# Mutating a minibinder against a RES domain protein

The target is a RES domain protein from Sphingobacteriaceae: MLLFRLTRKKYADDLSGTGARLNGGRWNNVGTSMVYLTSSKSLAVLEVLVHLSFDLMPEDFYMATYDVPMEETLEIEAHKLPSGWKEIPHQNCTRSIGDRFIKDAEFFLCKVPSIIINDEFNYLLNPAHPSMGKVKLVNLESFVFDARLKG

The starting design is a 77-residue minibinder: MSEEQKEKIEELLEEFAEQNPDNAAEVKRRYEEADGDAKKFAKAAHDFFKEVIDEAAMPGVAENNNYYYMQFMRILR

Here is the predicted structure of the unmutated complex.
């Protein structure tokens, strides 16, 4: 299946999950390596736009497309999550789920609900799982935000 | 910086440390180095969070770091 990330060119081949391990994320605590990919290019753009102020924004974005092997996937259902799972700043209820997905090491993929668009999904990839070696970067194209988005 | 701004920054640093102790410690170090100079701290904080974002330009990772960056900048306005 094709999954996406808006990233800098130098990180397009980086599937180590180091950024998430150092900084945490909605679905991982600091110390857990995690790769975050989106189900669509538009969702990848929205994830950057809603979470990142323009004065921190990198200038050299690329839309990276990955061919990810279709394997048995751990699915996290939004209606089974605690009511606070969408809070900003994010809380341990979602971070602990991702940590357990990695620690259990049963699945390569974890399908999680998007906080932004109902019924759309992001995918968490375990960088230590053997199937990570099957992931291929199949397209990398320069991306520039529409100037009207810069306010 | 006013005493009110210092109190708000220090409280925000404690909150941030609960979620990301290493990043909070670095921001706190830069806060202490600025020695009450709001412009110096604003620049040092911006430079740090810019590095964080540049290393983690992927969905979901920057979310809380950007949130705390914005809260610091609001206090310093």
């Amino acid at each position: 299946m094709l999954l996406f990330r808006l990233t800098r060119k130098k990180y397009a081949d980086d599937l180590s999950g180091t950024g998430a391990r150092l900084n945490g994320g909605r679905w991982n605590n600091v110390g857990t390596s995690m790769v975050y990919l989106t189900s669509s290019k538009s969702l990848a753009v929205l994830e950057v736009l809603v979470h990142l102020s323009f004065d921190l924004m990198p200038e050299d974005f690329y839309m990276a497309t990955y061919d990810v092997p279709m394997e048995e996937t751990l699915e996290i259902e939004a209606h089974k999550l605690p009511s606070g799972w969408k809070e900003i700043p994010h809380q341990n209820c979602t971070r602990s789920i991702g940590d357990r997905f990695i620690k259990d090491a049963e699945f390569f993929l974890c399908k999680v609900p998007s906080i932004i668009i109902n019924d759309e999904f992001n995918y968490l990839l375990n960088p230590a799982h053997p199937s990570m070696g099957k992931v291929k970067l199949v397209n990398l194209e320069s991306f520039v935000f529409d100037a009207r988005l810069k306010g | 910086m006013s005493e009110e701004q210092k109190e708000k920054i220090e409280e925000l640093l404690e909150e941030f440390a609960e979620q990301n102790p290493d990043n909070a410690a670095e921001v706190k170090r830069r806060y202490e180095e600025a020695d009450g100079d709001a412009k110096k701290f604003a620049k040092a904080a911006h430079d740090f969070f810019k590095e964080v974002i540049d290393e983690a330009a992927m969905p979901g990772v920057a979310e809380n770091n950007n949130y705390y960056y914005m809260q610091f900048m609001r206090i310093l306005r």

Every structure and binding outcome here comes from computational prediction, not measurement.

The binder meets the target mainly through its third and fourth helices. Helix 3 lies over a hydrophobic patch formed by target L52, L56 and P58. Helix 4 runs along a more polar surface that includes target R26, H51, S53 and H90. The loop joining these helices passes the target strand from R5 to T7, and binder N20, just after helix 1, reaches target N23 and V30.

## 1. E55K and E63H

Binder E55 grazes target Y11 and G19, while E63 forms a salt bridge with target R26 and rests against H51 and H90. When the pair is modeled, the complex is destabilized. H63 hydrogen-bonds to both target histidines and reaches I88, but the salt bridge is gone. K55 stays peripheral, so the lost charge pairing is the likelier cause.

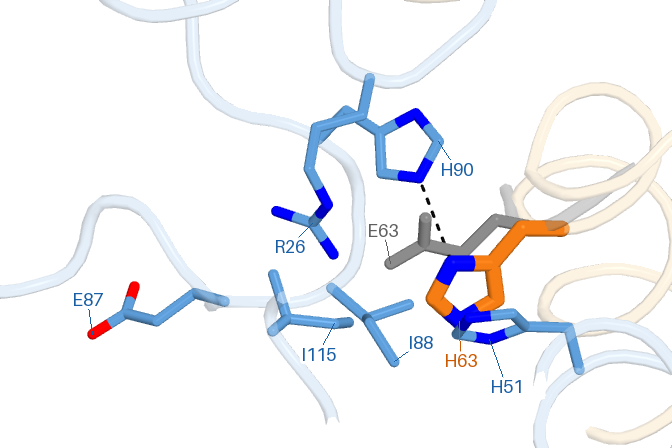
E63H among target R26, H51, I88 and H90, with the old side chain gray, the new one orange and target residues blue. Only one of the repeated predictions is pictured each time, with dashes for its possible hydrogen bonds; only those that persist from model to model count as bonds in the text.

## 2. A57T and N64D

Binder A57 skims target R5 through R8. N64 lies against target P89 and H90, hydrogen-bonding to the histidine's backbone and side chain. This variant's predicted affinity comes out far behind that of the parent sequence. T57 makes a backbone hydrogen bond to target T7, but D64 loses the H90 side-chain bond. The amide may matter there, although threonine could also suit the loop poorly.

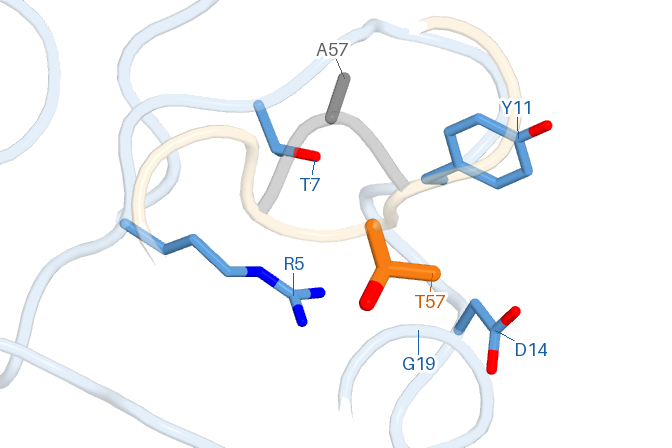
A57T near target R5, T7 and Y11, with the old binder laid onto the new pose.

## 3. M58D

Binder M58, in the connecting loop, leans on target R5 and Y36. With aspartate there, predicted binding is essentially unaffected. D58 keeps the R5 contact and gives up Y36, while polar contacts elsewhere are both gained and lost. The methionine seems dispensable, but the mutation is not carried forward.

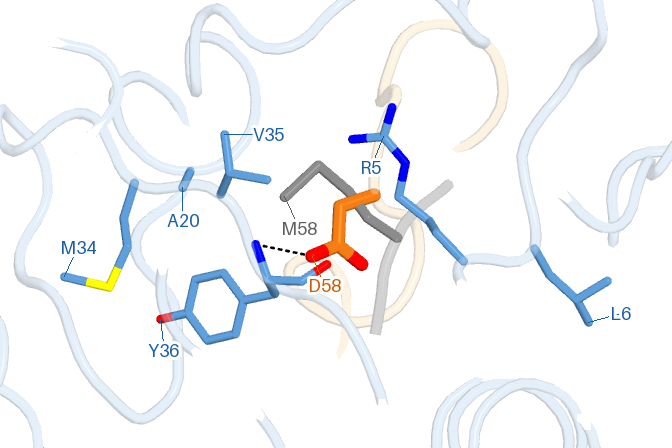
M58D beside target R5, A20 and Y36.

## 4. A56L and V61N

Binder A56 has no steady partner, and V61 sits against target A20 and Y36. Introduced together, these mutations have no appreciable effect on computed binding. The leucine reaches target G19, N61 keeps valine's partners, and binder D54 loses its salt bridge to target R8. The mutations may each be neutral or may cancel; the parent sequence stays.

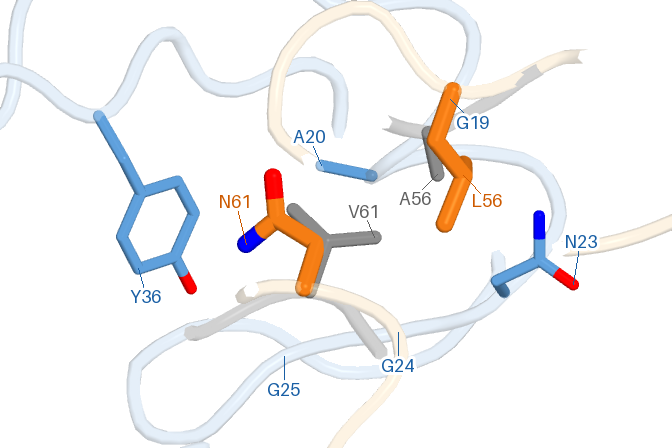
V61N and A56L near target G19, A20 and Y36.

## 5. N66W

Binder N66, in helix 4, nestles against target H51 and L52, hydrogen-bonding to the H51 and S53 backbones and the S53 side chain. For N66W, predicted binding is lower. Tryptophan keeps only a contact with H51 and makes none of these bonds. A large ring apparently cannot replace a small amide matched to the target's main chain.

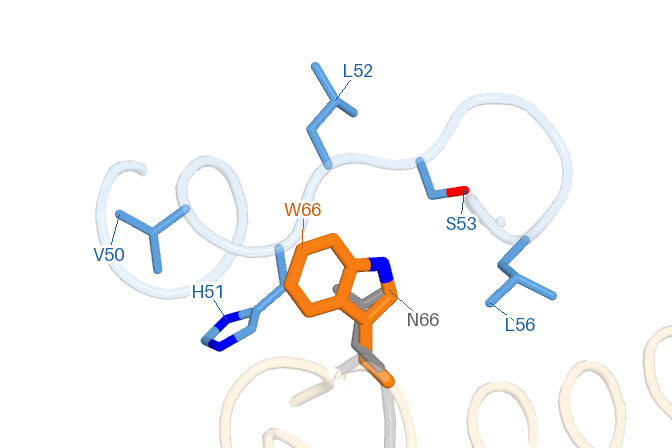
N66W beside target H51, L52 and S53.

## 6. A57R and Y69A

Binder A57 only skims the target strand, whereas Y69 hydrogen-bonds to target D55 and lies against D55 and L56. The double change decreases the binder's expected affinity. R57 gains a salt bridge to target D14 and contacts with Y11, T18 and G19. However, A69 scarcely reaches target L56, and binder F49 loses that leucine too. Uncovering this patch probably outweighs what arginine adds.

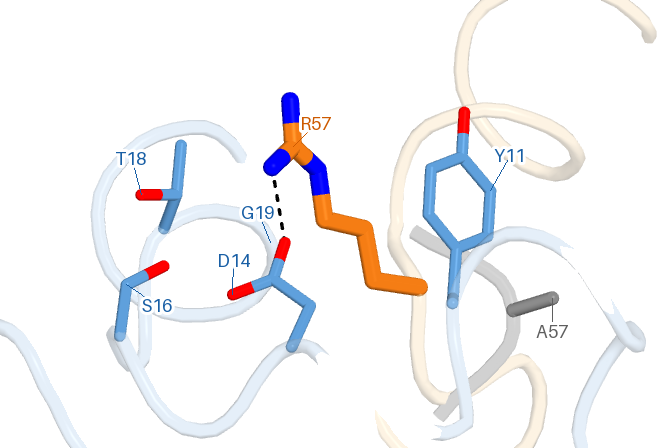
A57R near target Y11, D14, T18 and G19, with the old binder laid onto the new pose.

## 7. D54F and N66V

Binder D54 forms a salt bridge with target R8, and N66 bonds to target H51 and S53. Modeling both mutations gives a less stable complex. F54 lies against target R8 and P58, and V66 still touches target H51 and L52. Both positions trade polar bonds for nonpolar contact, and either exchange could be costly.

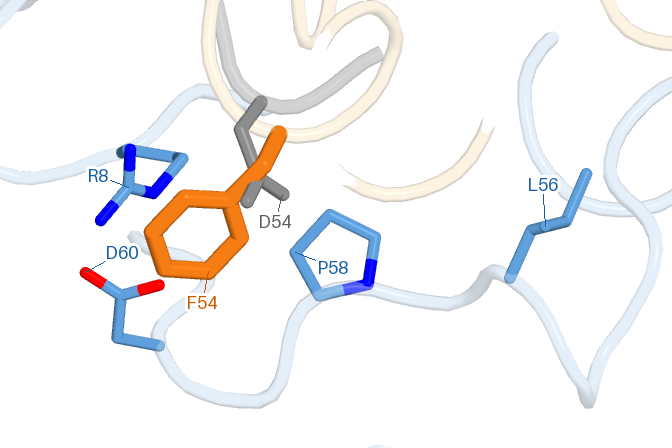
D54F beside target R8 and P58.

## 8. N66E

This mutation alone replaces the binder amide that bonds to target H51 and S53. Set against the parent sequence, the variant falls behind in predicted affinity. E66 remains against target H51 and L52 but loses the hydrogen bonds. Glutamate is longer and its charged side chain cannot donate a hydrogen bond, which suggests that polarity alone is insufficient.

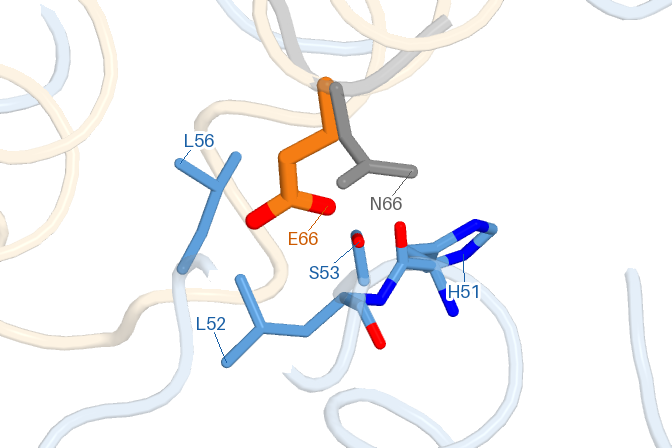
N66E with target H51, L52, S53 and L56.

## 9. E55R and E63Y

Binder E55 is in glancing contact with target Y11 and G19, and E63 pairs with target R26. With these mutations, modeled binding suffers. R55 merely brushes target Y11 and L22, while Y63 hydrogen-bonds to target E47 and H51. As with histidine, the new bonds seem not to repay the lost salt bridge.

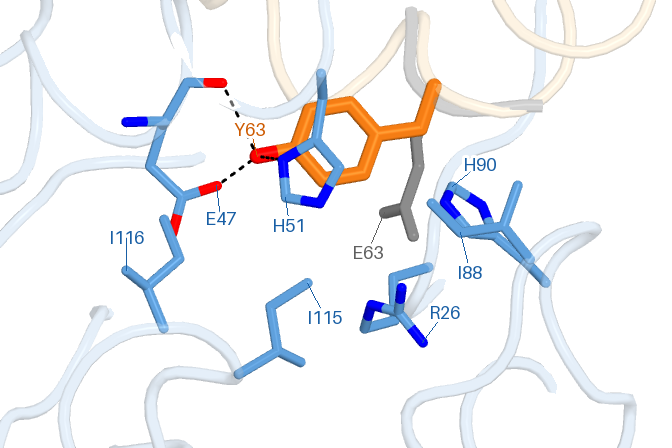
E63Y among target R26, E47, H51 and H90.

## 10. V52Q and Y69F

Binder V52 rests on target N23, and Y69 hydrogen-bonds to target D55. In this binder, the pair is predicted to impair binding. F69 stays against target D55 and L56 but lacks the hydroxyl for that bond, and Q52 hardly reaches target N23. Either loss could account for the result.

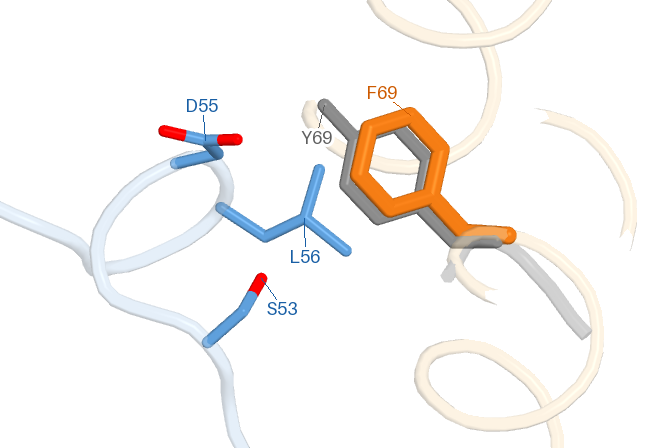
Y69F beside target S53, D55 and L56.

## 11. E15Q and A56L

Neither binder E15, in helix 1, nor A56, in the loop, has a steady target contact. For this pair, predicted binding is higher, and the variant becomes the parent sequence. The leucine again settles on target G19, while Q15 makes no steady contact, and the salt bridge from binder D54 to target R8 disappears. Glycine leaves room for a larger nonpolar neighbor, which may help. Still, leucine brought no gain alongside V61N, so the contacts do not settle the credit.

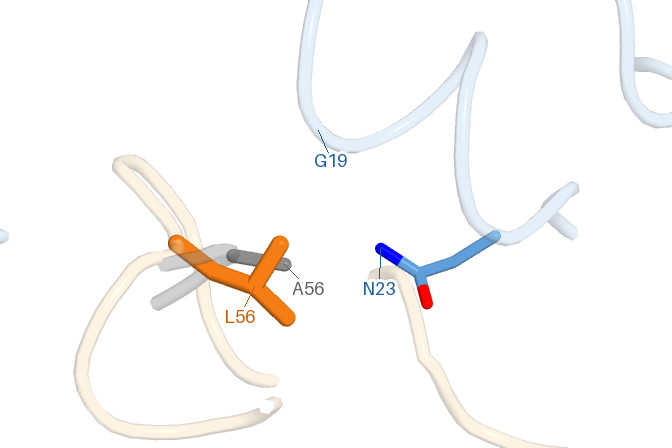
A56L near target G19 and N23.

## 12. K50R and E63K

Binder K50 hydrogen-bonds to the backbone of target L56 and M57, and E63 still pairs with target R26. The modeled complex is strongly destabilized by these mutations. R50 loses the backbone bonds. K63 finds a salt bridge with target E47 but brings positive charge close to R26, a repulsion that plausibly compounds the loss at position 50.

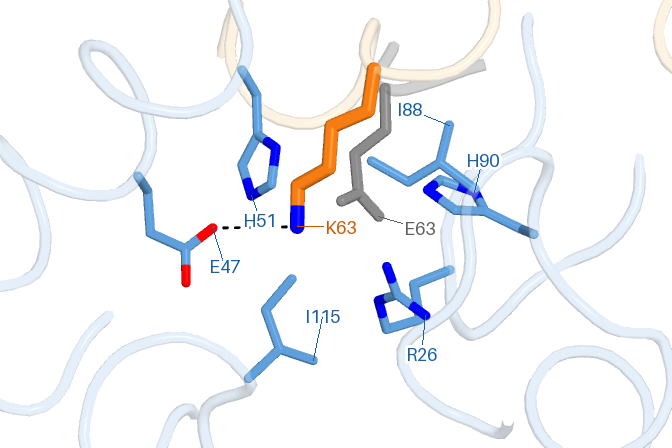
E63K among target R26, E47, H51 and H90.

## 13. N64K and N66F

Binder N64 hydrogen-bonds to target H90, and N66 to the backbone of target H51 and S53. The variant's computed affinity comes out far behind the parent sequence's. Both new side chains touch the target, but neither keeps those bonds, and K64 approaches the like charge of target R95. Removing both amides probably strips helix 4 of much of its polar anchoring.

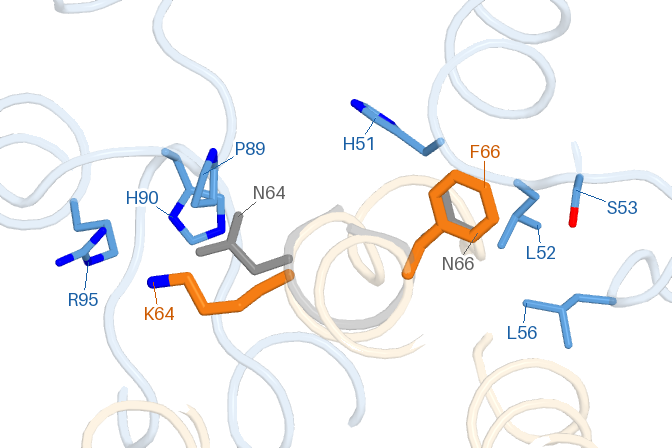
N66F and N64K with target H51, S53, H90 and R95.

## 14. P59V and E63Q

Binder P59 begins helix 4 against target F61, and E63 supplies the charge opposite target R26. With both replaced, predicted binding suffers. V59 adds contacts with target V48 and L52, and Q63 hydrogen-bonds to target R26, H51 and H90. Neutral bonds may be a poor substitute for the salt bridge, though losing proline could also unsettle the start of the helix.

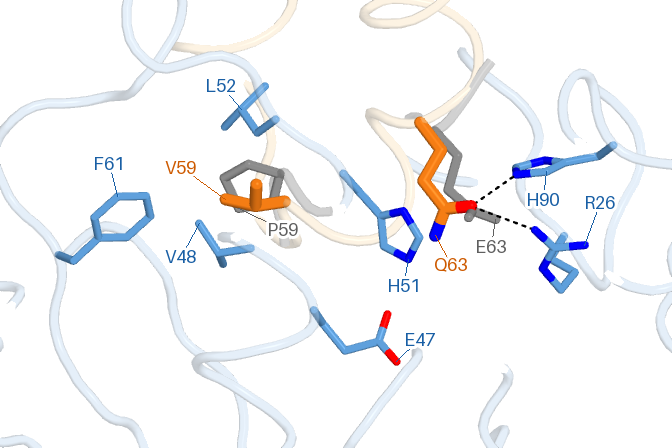
E63Q and P59V with target R26, V48, H51, L52, F61 and H90.

## 15. Q19F and V52I

Binder Q19, in helix 1, lightly brushes target V30, H90 and R95, and V52 now only grazes target N23. Together the mutations improve modeled binding, and both are carried forward. F19 sits against target G24, H90 and R95, while I52 remains marginal. The ring is the likelier contributor, since aromatic faces pair well with histidine and arginine, but neither mutation is tested alone.

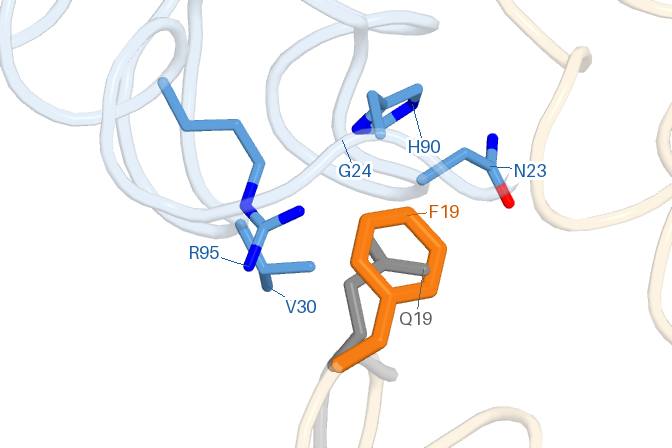
Q19F among target G24, V30, H90 and R95.

## 16. N65H

Binder N65, in helix 4, hydrogen-bonds to the backbone of target N23. The change to histidine increases predicted affinity and joins the parent sequence. H65 rests against target N23 without that bond. The bond came and went in earlier variants, so the ring's broader surface may be worth more than an unreliable polar contact.

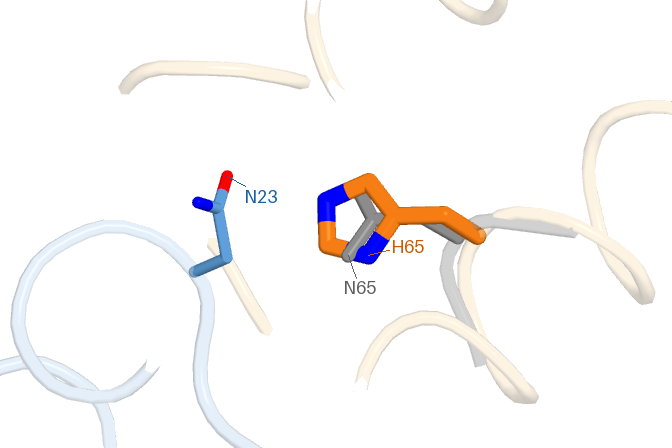
N65H beside target N23.

## 17. F19E and E63D

Binder F19 lies against target G24, H90 and R95, while E63 pairs with target R26 and touches H51 and H90. When these mutations are modeled, the complex is greatly destabilized. E19 makes only fleeting contact, despite the positive charge of target R95 nearby. D63 keeps the salt bridge and trades close packing against H90 for a hydrogen bond. Losing the ring is a likely cause, but the shorter acid may contribute.

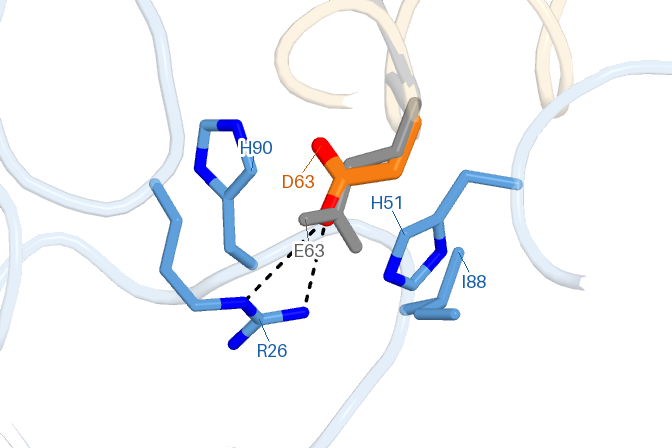
E63D among target R26, H51, I88 and H90.

## The best design and what the target wants

The best design comes from variant 16 and carries E15Q, Q19F, V52I, A56L and N65H: MSEEQKEKIEELLEQFAEFNPDNAAEVKRRYEEADGDAKKFAKAAHDFFKEIIDELAMPGVAENHNYYYMQFMRILR

It is predicted to bind far better than the starting design, and its interface is modeled with confidence.

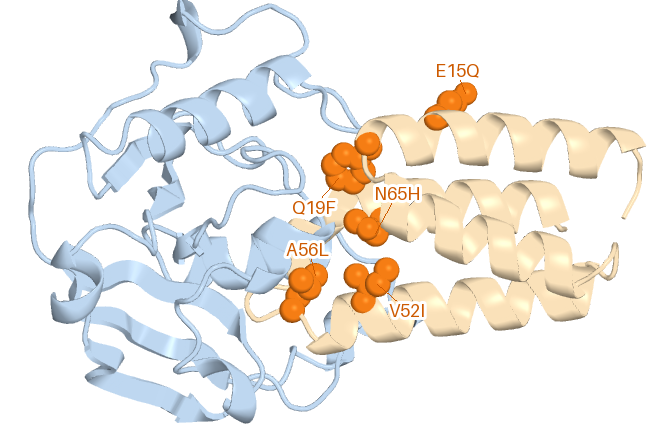
The final complex, with the target pale blue, the binder pale orange and side chains that differ from the start as orange spheres.

The predictions favor precise polar contacts along binder helix 4. The clearest case is asparagine at 66, bonded to target H51 and S53, where both single substitutions fare worse. They also favor glutamate at 63 opposite target R26, asparagine at 64 against target H90, and tyrosine at 69 against target D55 and L56, although these positions were only changed alongside others.

Around that core, the predictions favor added surface contact: histidine at binder 65 against target N23 and, on the evidence of paired mutations, phenylalanine at 19 by target H90 and R95 and leucine at 56 over target G19. Binder F49 and I53 cover the hydrophobic patch but were never varied, while position 58 tolerates aspartate.

The models disfavor positive charge near target R26 or R95, replacing the amides at binder 64 and 66, and giving up the hydrogen bonds and salt bridge of this core for extra contacts elsewhere.